A protein surface that mixes arginines, aspartates and threonines poses a chemical problem: its charged and polar groups are comfortable in water, and a binder must replace whatever hydration it strips away. Here that surface belongs to HsaB, the reductase subunit of a flavin-dependent monooxygenase from Actinomycetota. All structures and binding effects below are computed predictions, with no experimental measurement behind them.

The target sequence: MEPALDEVPAIDAAAFKAVLGRFCSGVTVITALDDGHPVGFACQSFAALSLDPPLVSFFPARTSTTWPRIRRVGRCCVNILADHQDELCRRLGGRGPDKFAGVDWTPSANGAPRLGGALASIDCELHDEVDGGDHTVVIARVTGLTEHSDASPLVFYRAAFERLAQR

The starting design, an 81-residue helical minibinder: GYIEEAREVARWVQRLAKKKGVSKDKEYLELINKAFALLDEVDERAKKGEITREEYYSYMDRVGDILDKILKKYDLGLVRQ

Predicted structure:
């Protein structure tokens, strides 16, 4: 017997976040150059998707005011953050007219900001978008890859920034 | 364009609020009405050529902040902190 939609228990939001927060991740900042202006947003929902073709995926919030600007540019850089970049991540994860003021960056090959201090950067072109409810599933084609340092990563775990233990 | 995309997101938030049963809450109404007022204002100023680039994106950021606040306050979706 199939239950009626109204009879299926709703997933509790707090339980959802608590359970999903057990799955730790790295942290990225996704950047682009929009008519000469750096834009970007923090994104912990990032994954390698495919080697051939070379694809990655990330999930901007549907309310992101930055993602539509990056979509229009069609090119971006995924900056994989080091463990000392939590303050930078908080800054670029927020909104504000001058959030890139004083931020150390250089243009990547596709013009997108490559953030100083990042572990690695991935140059991307927008490939596809799929509706994901309160987020969008972005699939991007990798056009360039650069390793910058062997520093330890910034980790996101249970809604907090963490660091790997010293090795 | 960009303003109309933002209106569509605001309408989507309205649908979530209605489904959750919070669409008559006073604080929700204040927030959602402010978001639409800002969108109408930026749209009007942009059409008149009476807005700088910095002002334009400031309006859009303010709208985004309001919509995120609604989603967070009423548990309507996953919101990046």
């Amino acid at each position: 017997m199939e239950p009626a939609l109204d009879e299926v228990p709703a997933i509790d939001a707090a339980a959802f976040k608590a359970v999903l927060g057990r799955f730790c991740s790295g942290v990225t900042v996704i950047t682009a150059l929009d008519d000469g202006h750096p834009v970007g947003f923090a994104c912990q929902s990032f994954a390698a998707l495919s080697l051939d073709p070379p694809l990655v995926s990330f999930f901007p919030a549907r309310t992101s005011t930055t993602w539509p600007r990056i979509r229009r540019v069609g090119r971006c850089c995924v900056n994989i953050l080091a463990d000392h970049q939590d303050e930078l991540c908080r800054r670029l994860g927020g909104r504000g007219p001058d959030k890139f003021a004083g931020v150390d960056w250089t243009p990547s090959a596709n013009g997108a900001p490559r953030l100083g201090g990042a572990l690695a950067s991935i140059d991307c072109e927008l490939h596809d978008e799929v509706d994901g409810g309160d987020h969008t599933v972005v699939i991007a084609r990798v056009t360039g890859l650069t390793e910058h340092s062997d520093a330890s990563p910034l980790v996101f775990y249970r809604a907090a920034f963490e660091r790997l233990a010293q090795r | 364009g960009y303003i109309e995309e933002a209106r569509e997101v605001a309408r989507w938030v309205q649908r979530l609020a209605k489904k959750k049963g919070v669409s008559k809450d006073k604080e929700y109404l204040e927030l959602i009405n402010k978001a639409f007022a800002l969108l109408d204002e930026v749209d009007e100023r942009a059409k008149k050529g009476e807005i700088t680039r910095e002002e334009y994106y400031s309006y859009m950021d303010r709208v985004g902040d309001i919509l995120d606040k609604i989603l967070k306050k009423y548990d309507l979706g996953l919101v990046r902190q």

Each mutant is made from the running best, which at first is the starting design.

## D68E

Binder Asp68, in helix 3, hydrogen-bonds to target Thr63 and forms a salt bridge with Arg95. Which is predicted to bind more tightly, D68E or the running best?

The running best is. Glu68 keeps the salt bridge but loses the hydrogen bond, so its extra methylene probably carries the carboxylate past the spot where it can serve both partners.

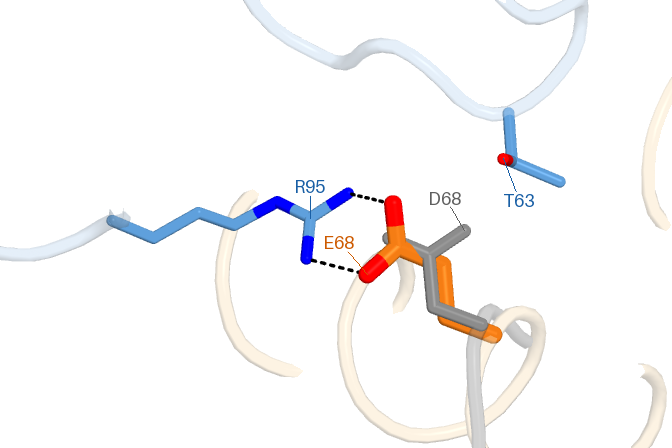
D68E beside target Thr63 and Arg95, with the old side chain gray, the new one orange and target residues blue. Each close-up shows one of several predicted models, with close polar atoms joined by dashes; some don't hold up in repeat predictions, and the text doesn't count them.

## V9L/M60L

Binder Val9, in helix 1, rests against target Arg62 and Thr63, while Met60, in helix 3, grazes target Thr65. Does V9L/M60L disrupt the association?

Yes, predicted association weakens. Both leucines keep the old contacts, while binder Tyr2 moves its hydrogen bond from the backbone of target Thr65 to Arg72. This pair alone cannot show which change is responsible.

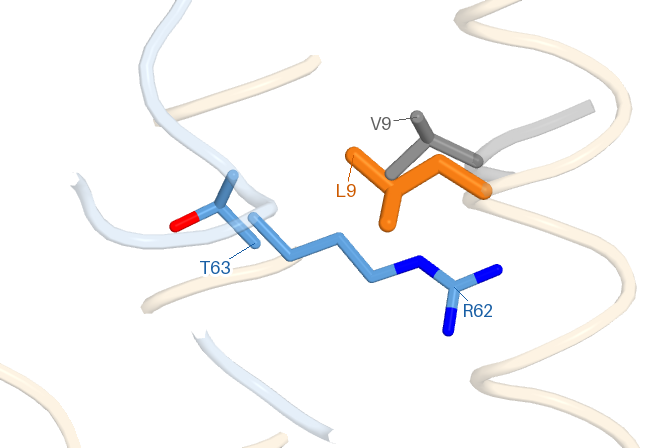
V9L beside target Arg62 and Thr63.

## W12Y/R53T

Binder Trp12, in helix 1, lies against target Arg62 and Asp134. Binder Arg53, in helix 3, pairs with target Asp34 and Asp35 and hydrogen-bonds to His37, near the like-charged Arg69. Does W12Y/R53T reduce binding?

Yes, predicted binding falls sharply, and no reliable bound arrangement emerges. Shrinking the ring and removing the charge could each contribute.

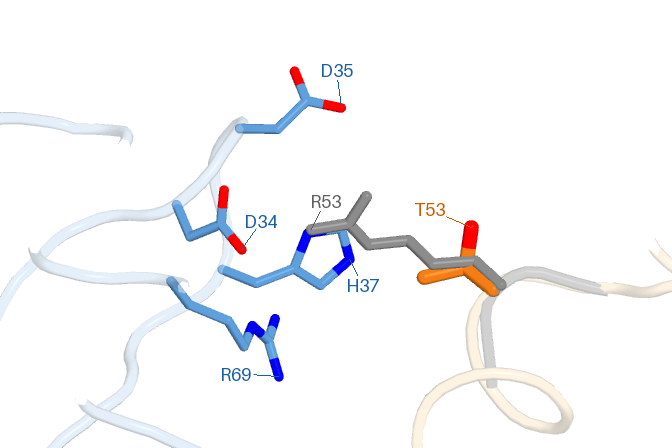
R53T laid onto the earlier design's pose, with target Asp34, Asp35, His37 and Arg69.

## R53W/R80F

Binder Arg53 engages target Asp34, Asp35 and His37, whereas the binder's loop residue Arg80 has no steady partner. Between R53W/R80F and the running best, which should bind more tightly?

The prediction favors the running best. Trp53 keeps only the packing against target His37, and Phe80 meets target Gln44. The lost salt bridges and hydrogen bonds plausibly outweigh what the rings offer.

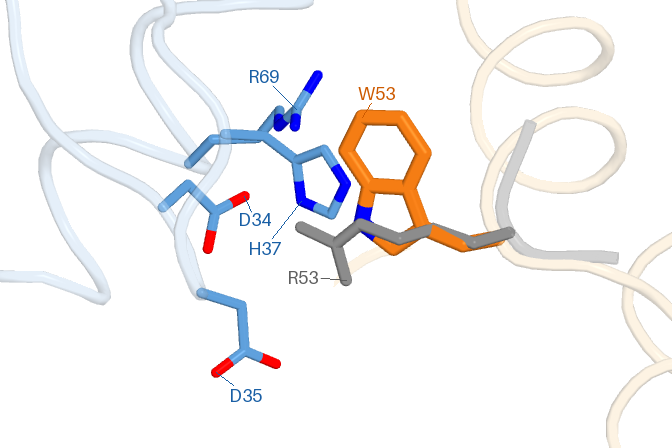
R53W with target Asp34, Asp35, His37 and Arg69.

## L71T

Binder Leu71, in helix 3, only brushes target Thr63. Does L71T disrupt the association?

Yes, severely in the prediction, which can no longer place the binder with confidence. So slight a contact does not explain this. Leucine may support the binder's own fold, which a polar, beta-branched threonine could unsettle.

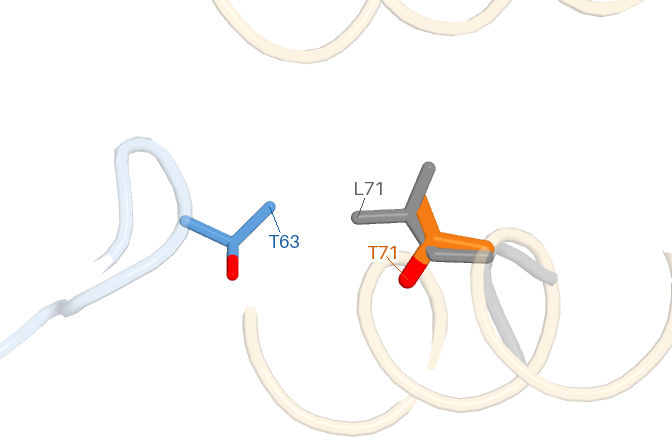
L71T laid onto the earlier design's pose, with target Thr63.

## V9E

Binder Val9 presents a small nonpolar surface to target Arg62 and Thr63. Does V9E reduce binding?

Yes, predicted binding drops greatly, leaving no dependable pose. An acid near an arginine sounds attractive, but this position probably needs snug packing and cannot repay the cost of taking a carboxylate out of water.

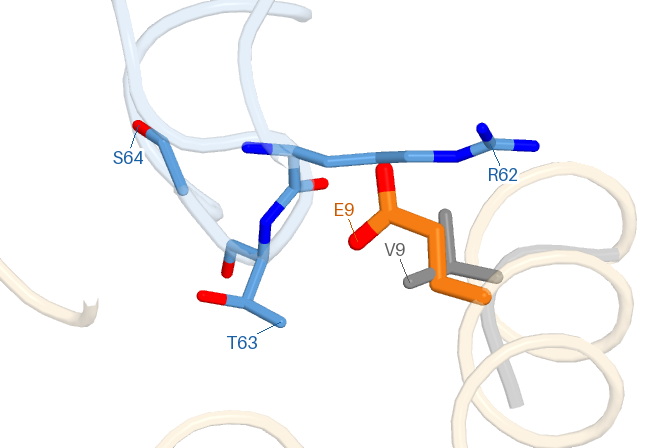
V9E with target Arg62, Thr63 and Ser64.

## G64A/R80S

Binder Gly64, in helix 3, hydrogen-bonds through its backbone to target Arg95, and binder Arg80 makes no lasting contact. Compare G64A/R80S with the running best: which is predicted to hold the target more tightly?

G64A/R80S is, and it becomes the running best. Ala64 packs against target Arg95, and Ser80 skims target Ala61. Binder Tyr2 trades target Thr65 for Arg72, and salt bridges to target Asp35 and Lys17 disappear. Alanine may steady the helix while adding packing, though neither change is tested alone.

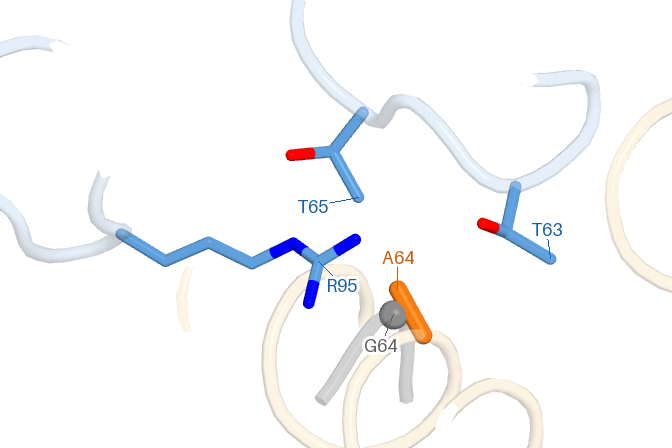
G64A with target Thr63, Thr65 and Arg95.

## G77H

Gly77, in the binder's terminal loop, lightly touches target Asp134. Does G77H disrupt the association?

Yes, the modelled association is much weaker. His77 finds no steady partner and the binder shifts. It gains contacts with target Thr63 and Thr65, but binder Tyr2, Val9 and Arg53 each lose one. The loop may need a backbone shape that glycine adopts most easily.

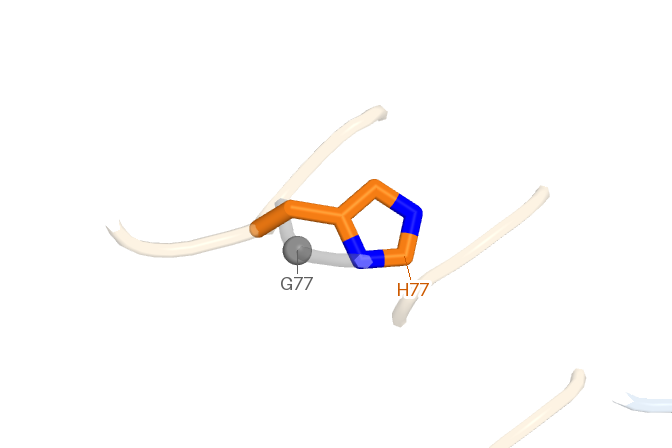
G77H, with the old binder laid onto the new pose.

## D75I/Q81I

In the same loop, Asp75 sits against target Ala13, and Gln81 grazes target Gln44 and Gly93. Does D75I/Q81I reduce binding?

Yes, computed binding declines. Neither isoleucine holds a contact, and binder Leu78 and Arg53 lose hydrogen bonds to target Asp134 and Asp34, respectively. Nonpolar side chains with nothing to cover may rearrange the loop.

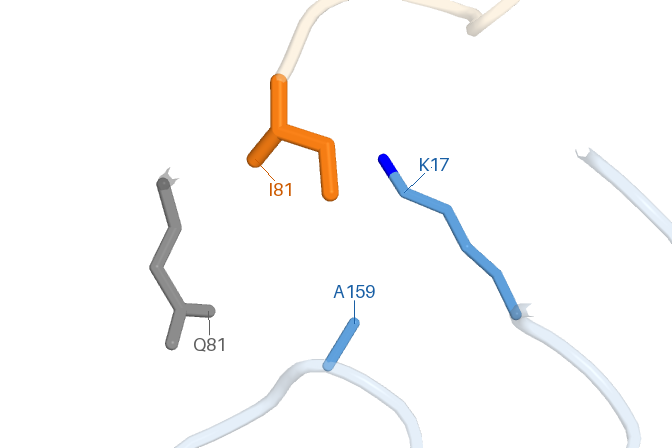
Q81I with target Lys17 and Ala159, the old binder laid onto the new pose.

## D65E

Binder Asp65, in helix 3, forms a salt bridge with target Arg95. Which is expected to bind more tightly, D65E or the running best?

The running best is. Glu65 touches the arginine without forming the salt bridge, and binder Ala64 loses its packing there. The charge is unchanged, so side-chain length is the likely problem.

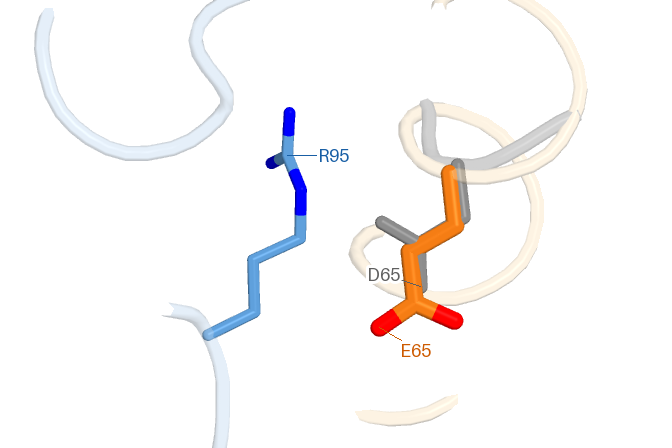
D65E beside target Arg95.

## W12Q

Binder Trp12 spreads its indole ring against target Arg62 and Asp134. Does W12Q disrupt the association?

Yes, the predicted loss is large, and the binder's placement becomes uncertain. Glutamine can donate a hydrogen bond, as tryptophan can, so the missing feature is probably the broad aromatic face, which suits an arginine neighbor.

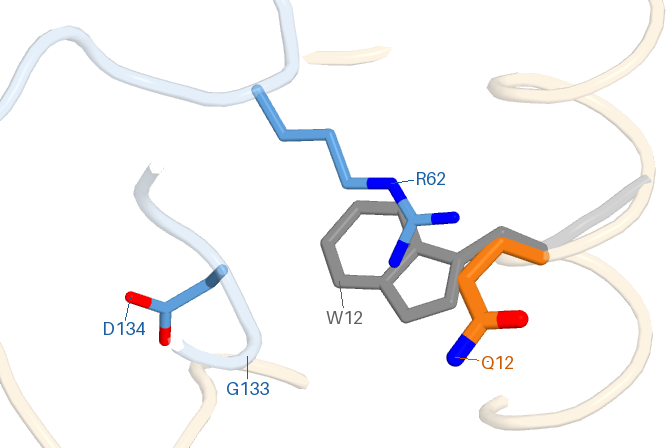
W12Q laid onto the earlier design's pose, with target Arg62, Gly133 and Asp134.

## D65W/Q81T

Binder Asp65 pairs with target Arg95, while the binder's terminal Gln81 just reaches target Gln44 and Gly93. Does D65W/Q81T reduce binding?

Yes, by a wide predicted margin. Trp65 hardly meets the arginine, and Thr81 has no stable contact. Binder Ala64 loses its packing, and binder Arg53 a hydrogen bond. Trading a salt bridge for bulk is the likelier cause, although the changes are not separated.

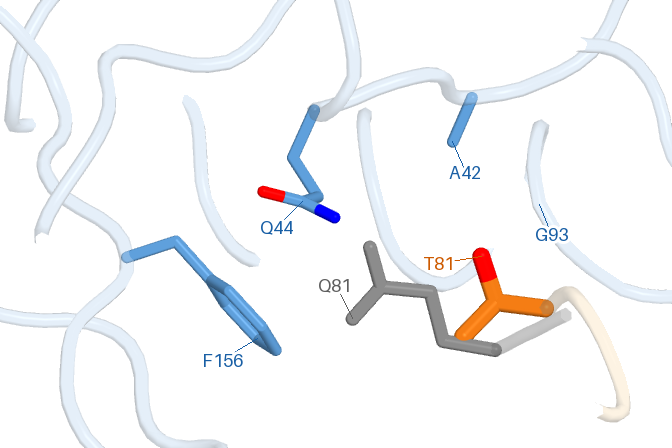
Q81T with target Ala42, Gln44, Gly93 and Phe156.

## A64R/D68K

Binder Ala64 and Asp68 both meet target Arg95, and the aspartate also hydrogen-bonds to target Thr63. Set A64R/D68K beside the running best: which is predicted to bind more tightly?

The running best is, by far, and the mutant has no convincing docked position. Two positive side chains in this spot would presumably repel the target's arginine.

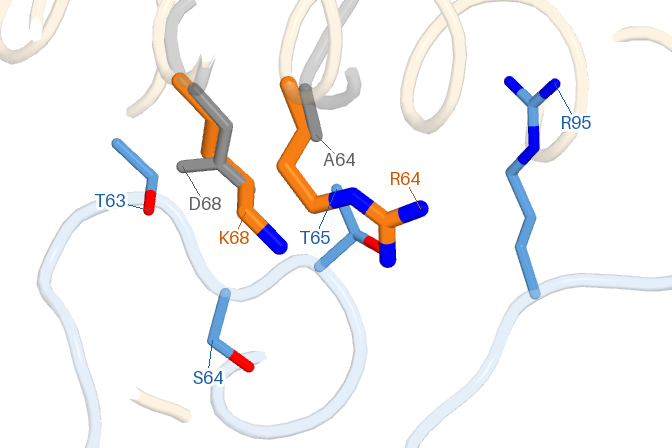
A64R/D68K with target Thr63, Ser64, Thr65 and Arg95.

## Q81F

Binder Gln81 makes only glancing contact with target Gln44 and Gly93. Does Q81F disrupt the association?

No, predicted association is about the same, and the change is not carried forward. Yet Phe81 nestles among target Val27, Ala42, Cys43, Gln44, Cys89, Phe156 and Phe161. The contacts do not explain the tie; perhaps pinning down a mobile chain end costs what the packing gains.

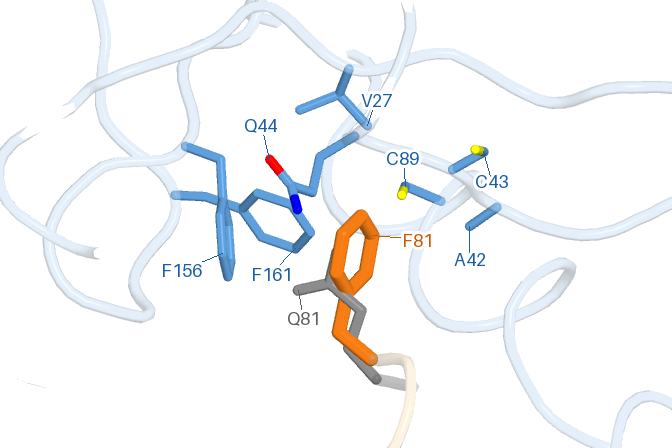
Q81F with target Val27, Ala42, Cys43, Gln44, Cys89, Phe156 and Phe161.

## Y57F

Binder Tyr57, in helix 3, leans on target Arg69. Does Y57F reduce binding?

No, it increases predicted binding and joins the running best. Phe57 keeps the same contact. Binder Tyr2 loses its hydrogen bond to target Arg72, and binder Glu54 nears the like-charged target Asp98, neither of which explains a gain. The ring seems sufficient, and dropping the hydroxyl may make it cheaper to bury.

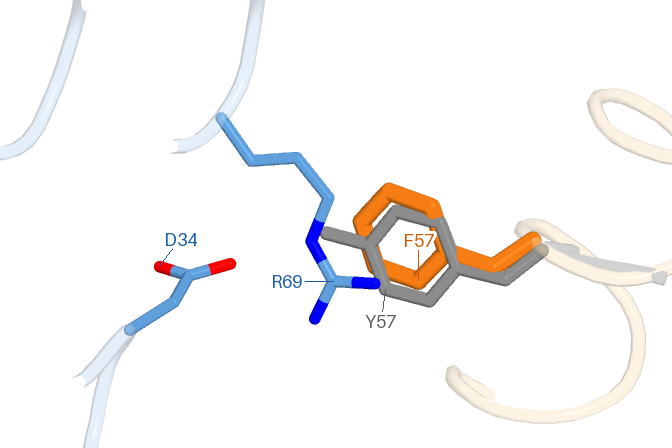
Y57F with target Asp34 and Arg69.

## M60L

Binder Met60 lies at the edge of contact with target Thr65. Does M60L on its own disrupt the association?

No, modelled association improves, making this mutant the running best. Leu60 still only grazes the threonine. Target Arg72 regains its hydrogen bond with binder Tyr2 and loses a salt bridge with binder Glu5. The less flexible leucine may firm up the binder's own packing. This also points to V9L as the liability in V9L/M60L, although the background differs.

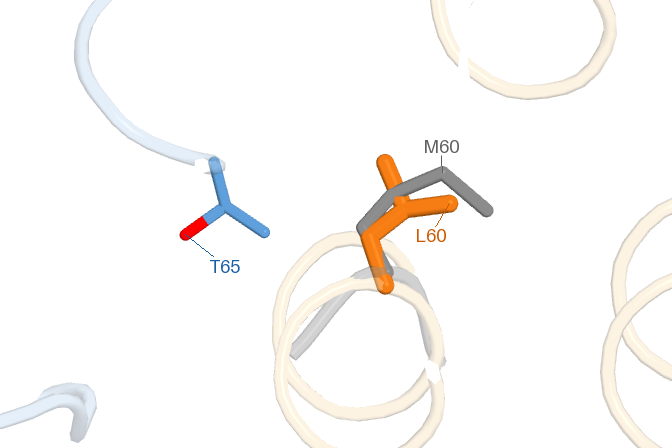
M60L beside target Thr65.

## E54D/D68R

Binder Glu54, in helix 3, rests on target Pro97 near Asp98, and binder Asp68 links target Thr63 and Arg95. Which should bind more tightly, E54D/D68R or the running best?

The prediction strongly favors the running best. Asp54 has no steady contact. Arg68 hydrogen-bonds to target Thr63 but brings positive charge beside target Arg95, which parts from binder Ala64. Repulsion probably outweighs the hydrogen bonding, though E54D may share the cost.

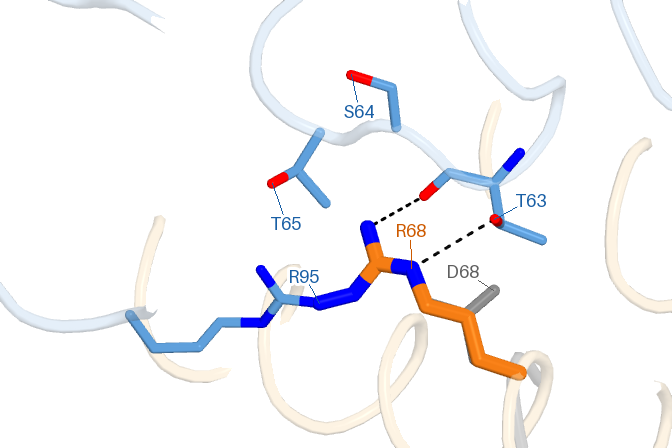
D68R with target Thr63, Ser64, Thr65 and Arg95.

## What the target asks of a binder

The best design overall carries Y57F/M60L/G64A/R80S. It is predicted to bind far better than the start, with a confidently modelled interface.

Its sequence: GYIEEAREVARWVQRLAKKKGVSKDKEYLELINKAFALLDEVDERAKKGEITREEYFSYLDRVADILDKILKKYDLGLVSQ

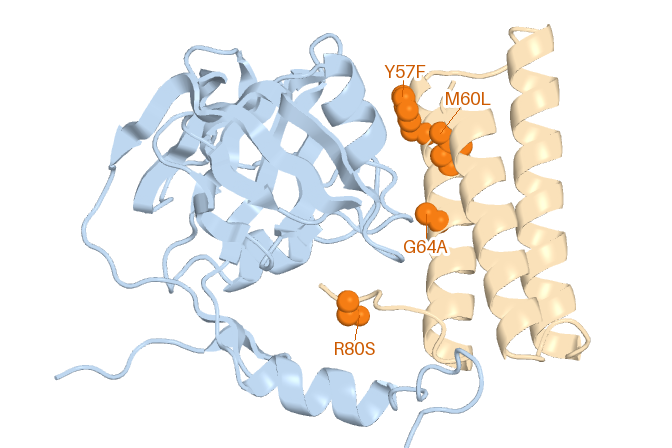
The final complex, with the target pale blue, the binder pale orange and side chains that differ from the start as orange spheres.

The predictions favor short acids around target Arg95: aspartate at binder positions 65 and 68, with alanine alongside at 64, though alanine's benefit is seen only together with Ser80. Glutamate at 65 or 68 fares worse, and mutants bringing positive charge or a bulky ring to this patch fare far worse.

Against target Arg62, they favor the binder's compact Val9 and broad Trp12. They also prefer Phe57 against target Arg69, leucine at binder position 60 and, judging from paired changes, Arg53 facing target Asp34 and His37. Binder Tyr2, Glu5, Asp61 and Leu78 add modelled contacts but are never varied.

The predictions argue for keeping binder Leu71 and Gly77, however little they touch the target, and against an acid at position 9. They offer no reward for adding large nonpolar side chains to the binder's terminal loop, even where one finds extensive packing.